Tuning a nanobody against a Caenorhabditis elegans PH domain-containing protein

The starting design was a 115-residue nanobody modelled against a largely helical stretch of a PH domain-containing protein from Caenorhabditis elegans.

Target sequence: MLTFEFNNKESRFADLGEARDWLEKLEEEIALIMGMQEHCSRPTLTPKESAKNKAVVNYSAATLATLQRKKSEFEIFLKNAEDTLATVSSP

Starting nanobody: EVQLVESGGGLVQTGDSLRLSCAASGSTSRIFSMAWFRQAPGKQRELVARVIFRDITDYADFAKVRFTISRDTAKQTVYLQMSSLRPEDTAVYYCAVENLRGEYWGQGTQVTVSS

Modelled complex:
């Protein structure tokens, strides 16, 4: 039975469907954070609102960068896992 | 609004273990980051460990071997298991949470490690 482990065994998947679902949910999370940052880049009425929006962009920036890096790593992991299964099915 | 309740700090000896807990309540939907920071007297606050998204973890170099972050999503609680404690780990440990509305901080729990 094949299992798939990512990120130093912090994420384990029983099959590629579970792995693809994990990636889809990660992409949804990235999109939500990016949408929040885009909203906070809009013009504001007061300096207080501007400072609050800048703080939101600032605290989320490191989290977003980490998620984007992990997404790229996960795409490589997923391609390797897909290639492994294709090799098993080859004549 | 998110409220954070930290527990588990205290006075211990070199080599001991401690487990810190931080329970989040209130508007806890869409929490994308739960983290532990620490601040020793006269030093800047520094990241200890963070869990983001479901299970992606990120550790400071000093914490990679000796500390483990975990979370219980059902309880909206994050834990920091600290092992092989040293006097340089003495600090106030803060829980921090990020969601789509803001960044929230606990009041901190003191960890003191004696020689």

Residues are numbered sequentially along each chain, not by an antibody scheme. Every structure and binding effect here was computed rather than measured.

All three binding loops met the target. In CDR1, Phe32 lay against a patch that included the target's Ile33 and Met36. In CDR2, Ile52 rested on target Thr63, Thr66 and Leu67, while Phe53 covered target Trp22, Lys25, Leu26 and Glu29. CDR3 gathered around target Tyr59. Each round made substitutions in the best design so far, called the template.

1. T57A+E103R was predicted to leave binding about the same, so the template stayed. In CDR2, Ala57 gave up threonine's hydrogen bond to target Glu10. In CDR3, Arg103 still lay against target Tyr59 and added a backbone hydrogen bond to it, while binder Arg30 gained a salt bridge to target Glu29. The gains and the loss may have cancelled.

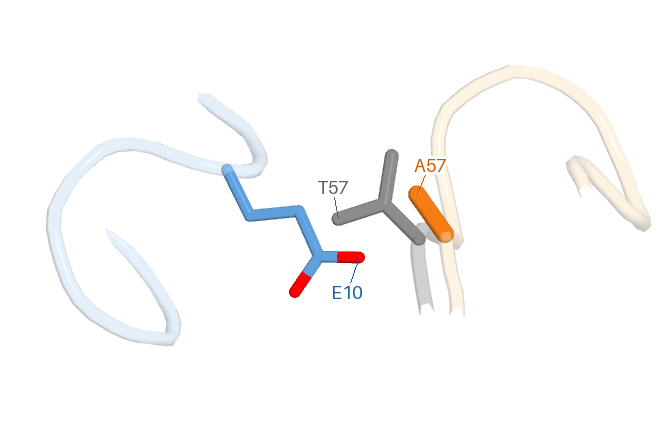
T57A beside target Glu10, with the old side chain in gray, the new one in orange and the target's residues in blue. Here and below, any dashes link polar atoms that lie close in one sampled model; some don't hold up in repeat predictions, and the text doesn't count them.

2. I52F+I56M+G102F was predicted to impair binding severely. The two CDR2 isoleucines had rested on target residues including Leu67 and Lys70, and the backbone of CDR3's Gly102 had hydrogen-bonded to target Tyr59. The variant could not be placed reliably, so crowding by the two new rings is only a guess.

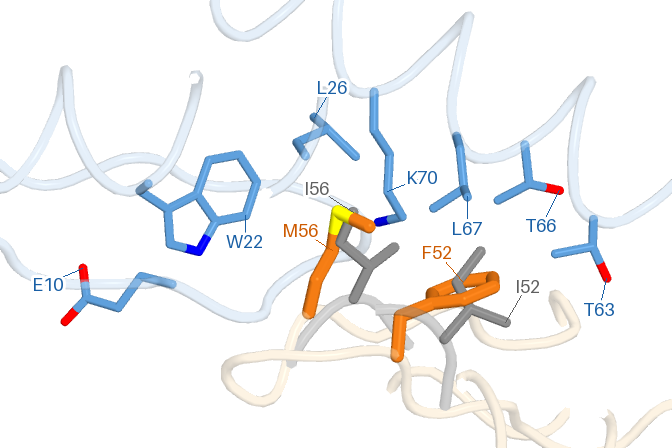
I56M and I52F among target Trp22, Thr63, Thr66, Leu67 and Lys70.

3. T57E+N99T+E103L improved predicted binding and became the template. Glu57 traded the contact with target Glu10 for a salt bridge to Lys9 and a backbone hydrogen bond to Asn7. Thr99 lost a backbone bond to target Tyr59, but Leu103 stayed on that ring, joined by framework Phe37. The new charge pair and a greasier neighbour for the tyrosine are both plausible contributors, though neither was tested alone.

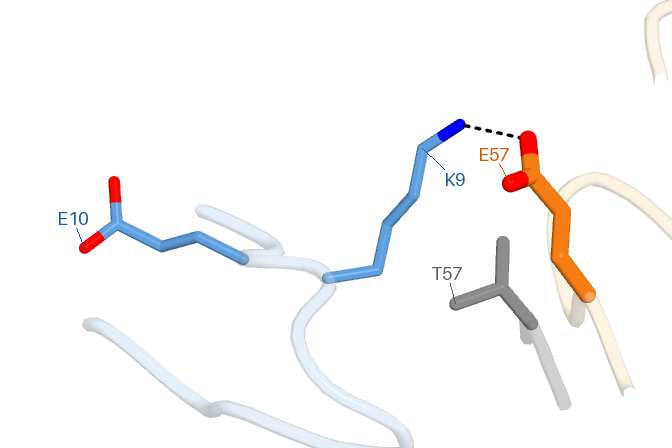
T57E with target Lys9 and Glu10.

4. With F32L+R50E, predicted binding was greatly impaired, and no dependable pose emerged. Phe32 had covered target Glu29, Leu32, Ile33 and Met36, while CDR2's Arg50 had touched target Ala62 and hydrogen-bonded to Thr66. Shrinking the hydrophobic side chain, reversing the charge, or both could be responsible.

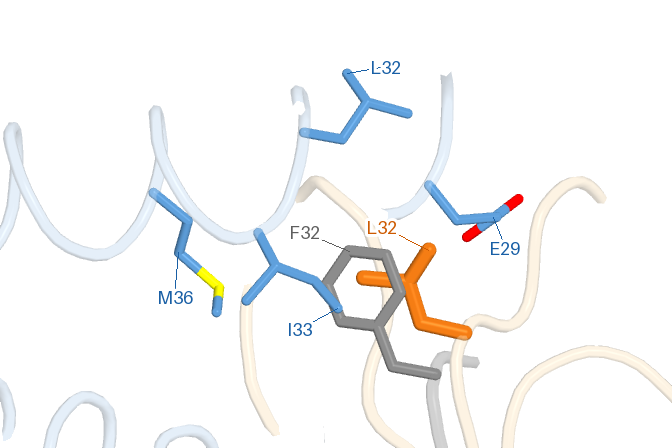
F32L facing target Glu29, Leu32, Ile33 and Met36.

5. L100M made no appreciable difference to predicted binding and was not kept. This CDR3 leucine had only grazed target Leu32 and Met36. The longer, flexible methionine settled against Leu32, but that extra contact apparently counted for little.

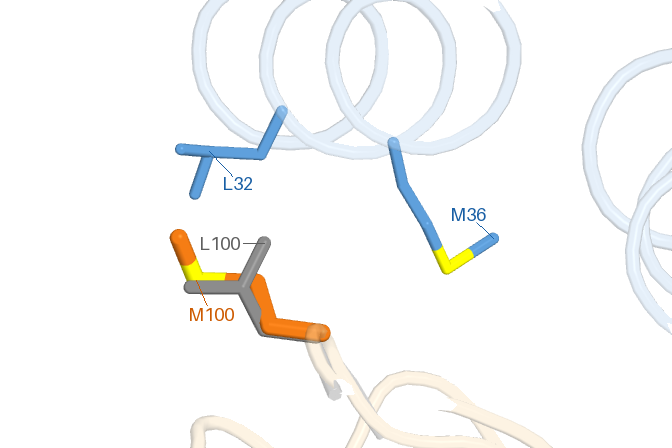
L100M near target Leu32 and Met36.

6. R50D+I56L+G102P was predicted to impair binding sharply, leaving the nanobody's position uncertain. It removed the arginine that bonded to target Thr66 and reshaped the side chain lying on target Phe6 and Lys70. It also put a rigid proline in place of a flexible glycine near target Val56. Any of these could have disturbed the fit.

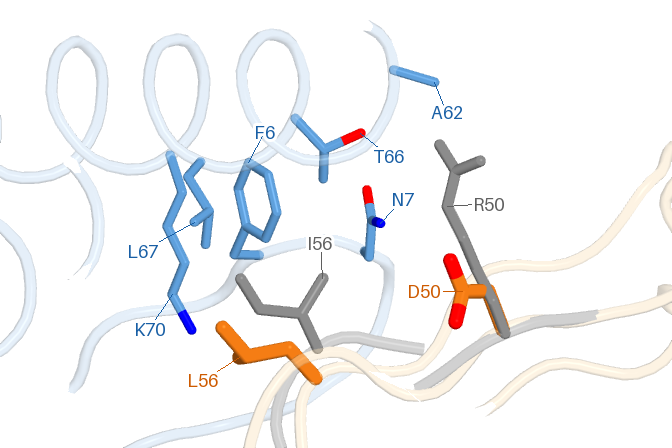
I56L and R50D laid onto the earlier design's pose, with target Phe6, Ala62, Thr66 and Lys70.

7. D58E, a single CDR2 substitution, was predicted to improve binding and was carried forward. Aspartate had scarcely reached target Asn7 and Thr66, whereas glutamate lay against Thr66 and hydrogen-bonded to it. The charge was unchanged, so the reach of one extra methylene group is the likely explanation.

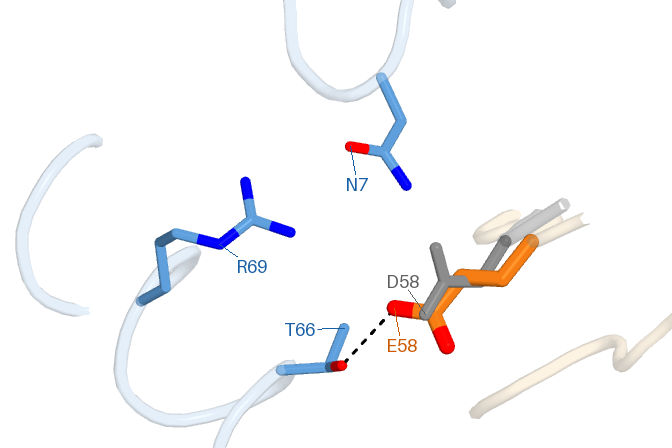
D58E with target Asn7, Thr66 and Arg69.

8. M34E+F53L improved predicted binding and gave the new template. Position 34 in CDR1 made no lasting target contact before or after. Leu53 kept target Glu29 and Leu67 but let go of Trp22, Lys25 and Leu26. Nearby, binder Asp55 gained a backbone hydrogen bond to target Lys9, and Ile56 reached target Asn7. The smaller side chain may have let CDR2 settle differently, although an indirect effect of Glu34 cannot be excluded.

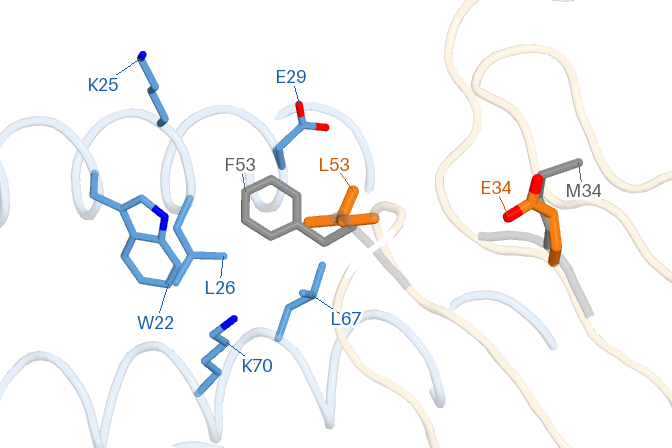
F53L and M34E, with target Trp22, Lys25, Leu26, Glu29 and Leu67.

9. L53S+D55N+L103E was predicted to impair binding heavily, and the complex could not be modelled with confidence. Polar side chains replaced the leucines that had rested on target Leu67 and Tyr59, and neutral Asn55 could not reproduce aspartate's salt bridge to target Lys70. Hydrophobic contact and charge pairing may both have suffered.

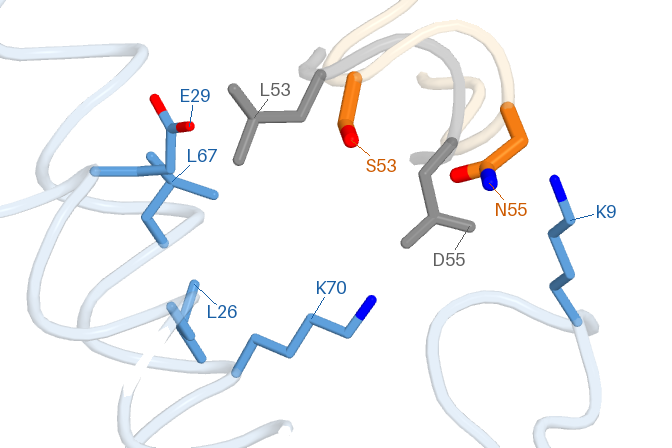
D55N and L53S laid onto the earlier design's pose, near target Lys9, Glu29, Leu67 and Lys70.

10. For D55G+E98L, the prediction was strongly impaired binding. Gly55 lost both the salt bridge to target Lys70 and the backbone bond to Lys9. In CDR3, Leu98 kept target Tyr59 and Ser60 and reached Met36, but lacked glutamate's hydrogen bond to Thr63. New contacts elsewhere, including a hydrogen bond from binder Ser33 to target Tyr59, apparently did not compensate.

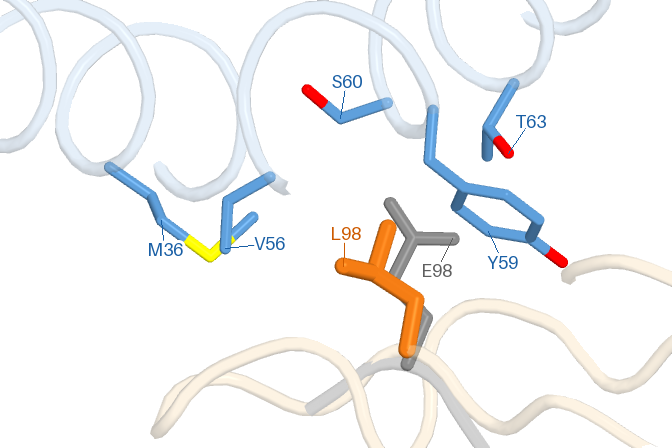
E98L among target Met36, Tyr59, Ser60 and Thr63.

11. R50F+I52V+D55Y, all in CDR2, was predicted to impair binding by a wide margin. Phe50 spread over target Tyr59, Ala62, Thr63 and Thr66, where arginine had by now only brushed Ala62. However, Val52 lost target Thr66, Tyr55 exchanged its bonds to the target lysines for contact with Trp22, and Ile56 came away from target Phe6, Asn7 and Thr66. The added aromatic contact seems to have come at the expense of the loop's existing fit.

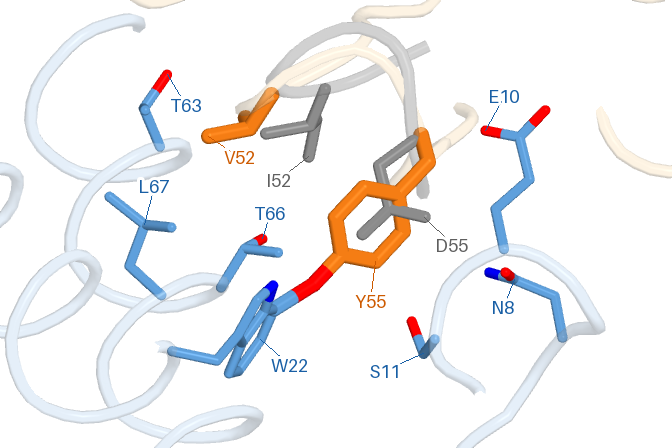
I52V and D55Y with target Trp22, Thr63, Thr66 and Leu67.

12. L53Y+E58R greatly impaired predicted binding, and no reliable arrangement was found. Tyrosine put a bulky ring where leucine had met target Glu29 and Leu67. Arginine replaced the glutamate bonded to target Thr66, bringing positive charge toward a helix that already carries Arg69 and Lys70. Repulsion there is plausible but unproven.

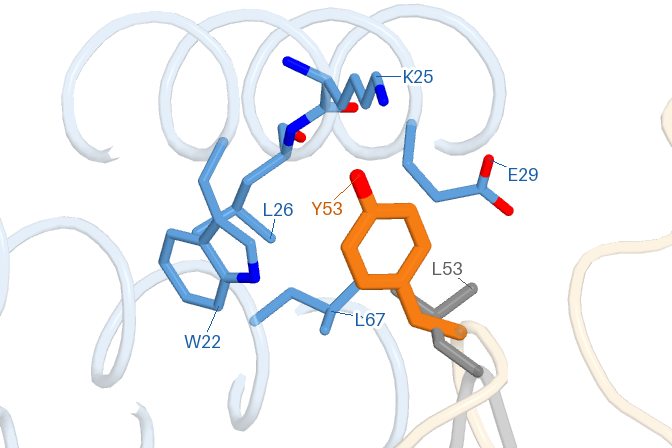
L53Y beside target Trp22, Lys25, Leu26, Glu29 and Leu67.

13. A35D+L53F was predicted to impair binding severely, with no trustworthy pose. Earlier templates had accommodated Phe53, so suspicion falls on Asp35, which put a charge where a small CDR1 alanine had skirted target Tyr59. Those templates lacked Glu34, however, so the comparison is imperfect.

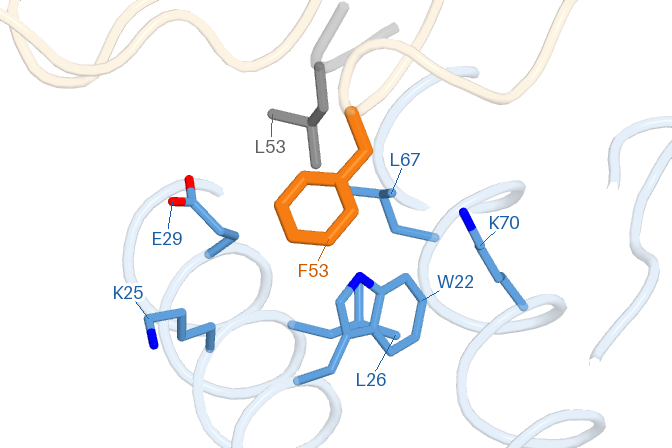
L53F with target Trp22, Leu26, Glu29, Leu67 and Lys70.

14. F32L+L100V+G102R brought a large predicted impairment of binding. The binder's new Leu32 held target Ile33 and Met36 but lost the target's Leu32, which Val100 now touched. Arg102 sat close to the target's positively charged Lys52. Reduced coverage from CDR1 and repulsion at CDR3 may both have contributed.

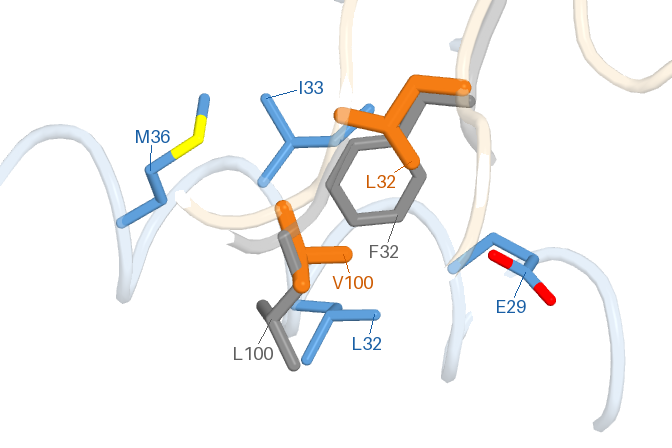
F32L and L100V facing target Glu29, Leu32, Ile33 and Met36.

15. D55M+E98H was predicted to impair binding sharply. Met55 lay on target Phe6 and Trp22 instead of bonding to Lys9 and Lys70, and His98 lost the hydrogen bond to target Thr63. Binder Ala96 and Trp105 also left target Tyr59. The resemblance to round 10 suggests that at least one of these two acidic residues matters a great deal.

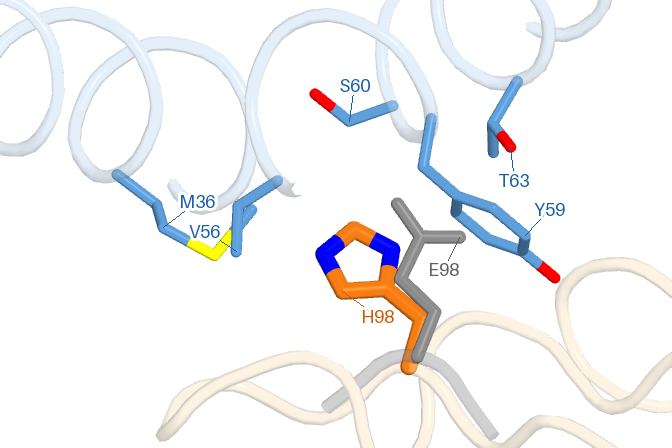
E98H among target Met36, Val56, Tyr59, Ser60 and Thr63.

16. With R54H+I56R+A96S, predicted binding was heavily impaired and the pose became uncertain. Arg54 had made no persistent contact, whereas Ile56 had nestled among target Phe6, Asn7, Thr66 and Lys70, and CDR3's Ala96 had touched target Tyr59. An arginine beside that lysine is a reasonable suspect, as is a polar serine against the ring.

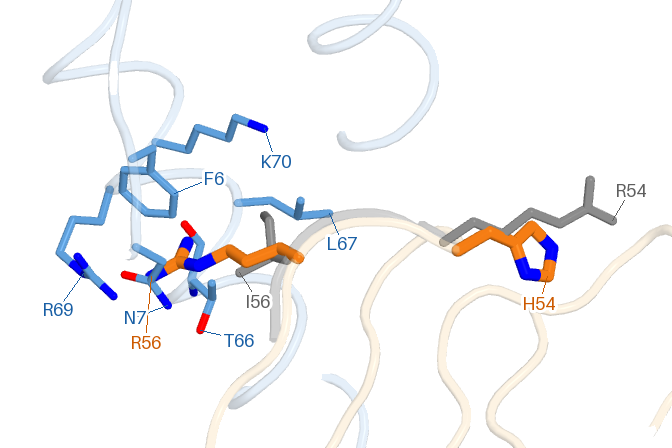
I56R and R54H laid onto the earlier design's pose, with target Phe6, Asn7, Thr66 and Lys70.

17. F32Y was predicted to impair binding, and the template was retained. Tyrosine kept target Ile33 but lost Leu32 and Met36. Elsewhere, binder Leu100 gained target Leu32 and Ala96 lost target Tyr59. Since only a hydroxyl group was added, this hydrophobic patch seems poorly suited to its polarity or extra length.

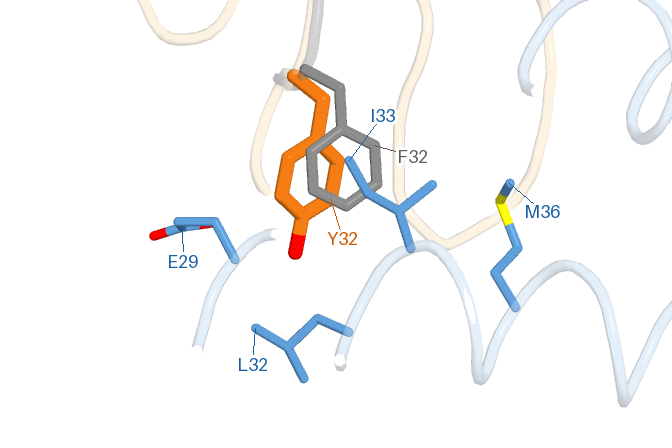
F32Y beside target Glu29, Leu32, Ile33 and Met36.

The best design overall was the template from round 8, carrying M34E+F53L+T57E+D58E+N99T+E103L. It was predicted to bind far better than the starting nanobody, and its interface was modelled with confidence.

Final nanobody: EVQLVESGGGLVQTGDSLRLSCAASGSTSRIFSEAWFRQAPGKQRELVARVILRDIEEYADFAKVRFTISRDTAKQTVYLQMSSLRPEDTAVYYCAVETLRGLYWGQGTQVTVSS

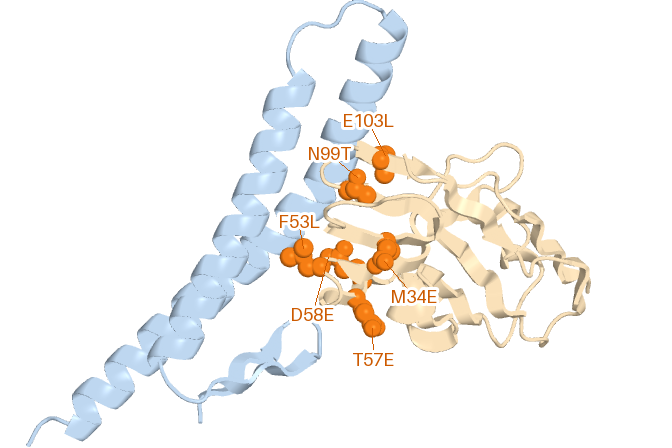
The whole final complex, with the target in pale blue, the binder in pale orange and the side chains that differ from the start as orange spheres.

Against this target, the predictions favor well-fitted hydrophobic side chains on the helices. Binder Phe32 covers target Leu32, Ile33 and Met36, and was preferred to tyrosine in a direct comparison. Binder Ile52 and Leu53 meet target Leu67, while Ile56 reaches from target Phe6 to Lys70. Target Tyr59 is surrounded by binder Phe37, Ala96, Glu98, Leu103 and Trp105.

They also favor acidic residues with specific partners: binder Asp55 with target Lys70, Glu57 near target Asn7 and Lys9, Glu58 with target Thr66, and Glu98 with target Thr63. Of these, only Glu58 was shown to help predicted binding on its own. Binder Arg30 supplies the opposite pairing, with target Glu29.

The predictions argue against trading Asp55 and Glu98 for more nonpolar contact, adding positive charge at binder positions 56, 58 or 102, placing acids at 35 or 50, or shrinking Phe32. Those warnings come from combined substitutions, so each marks a likely risk rather than an isolated cause.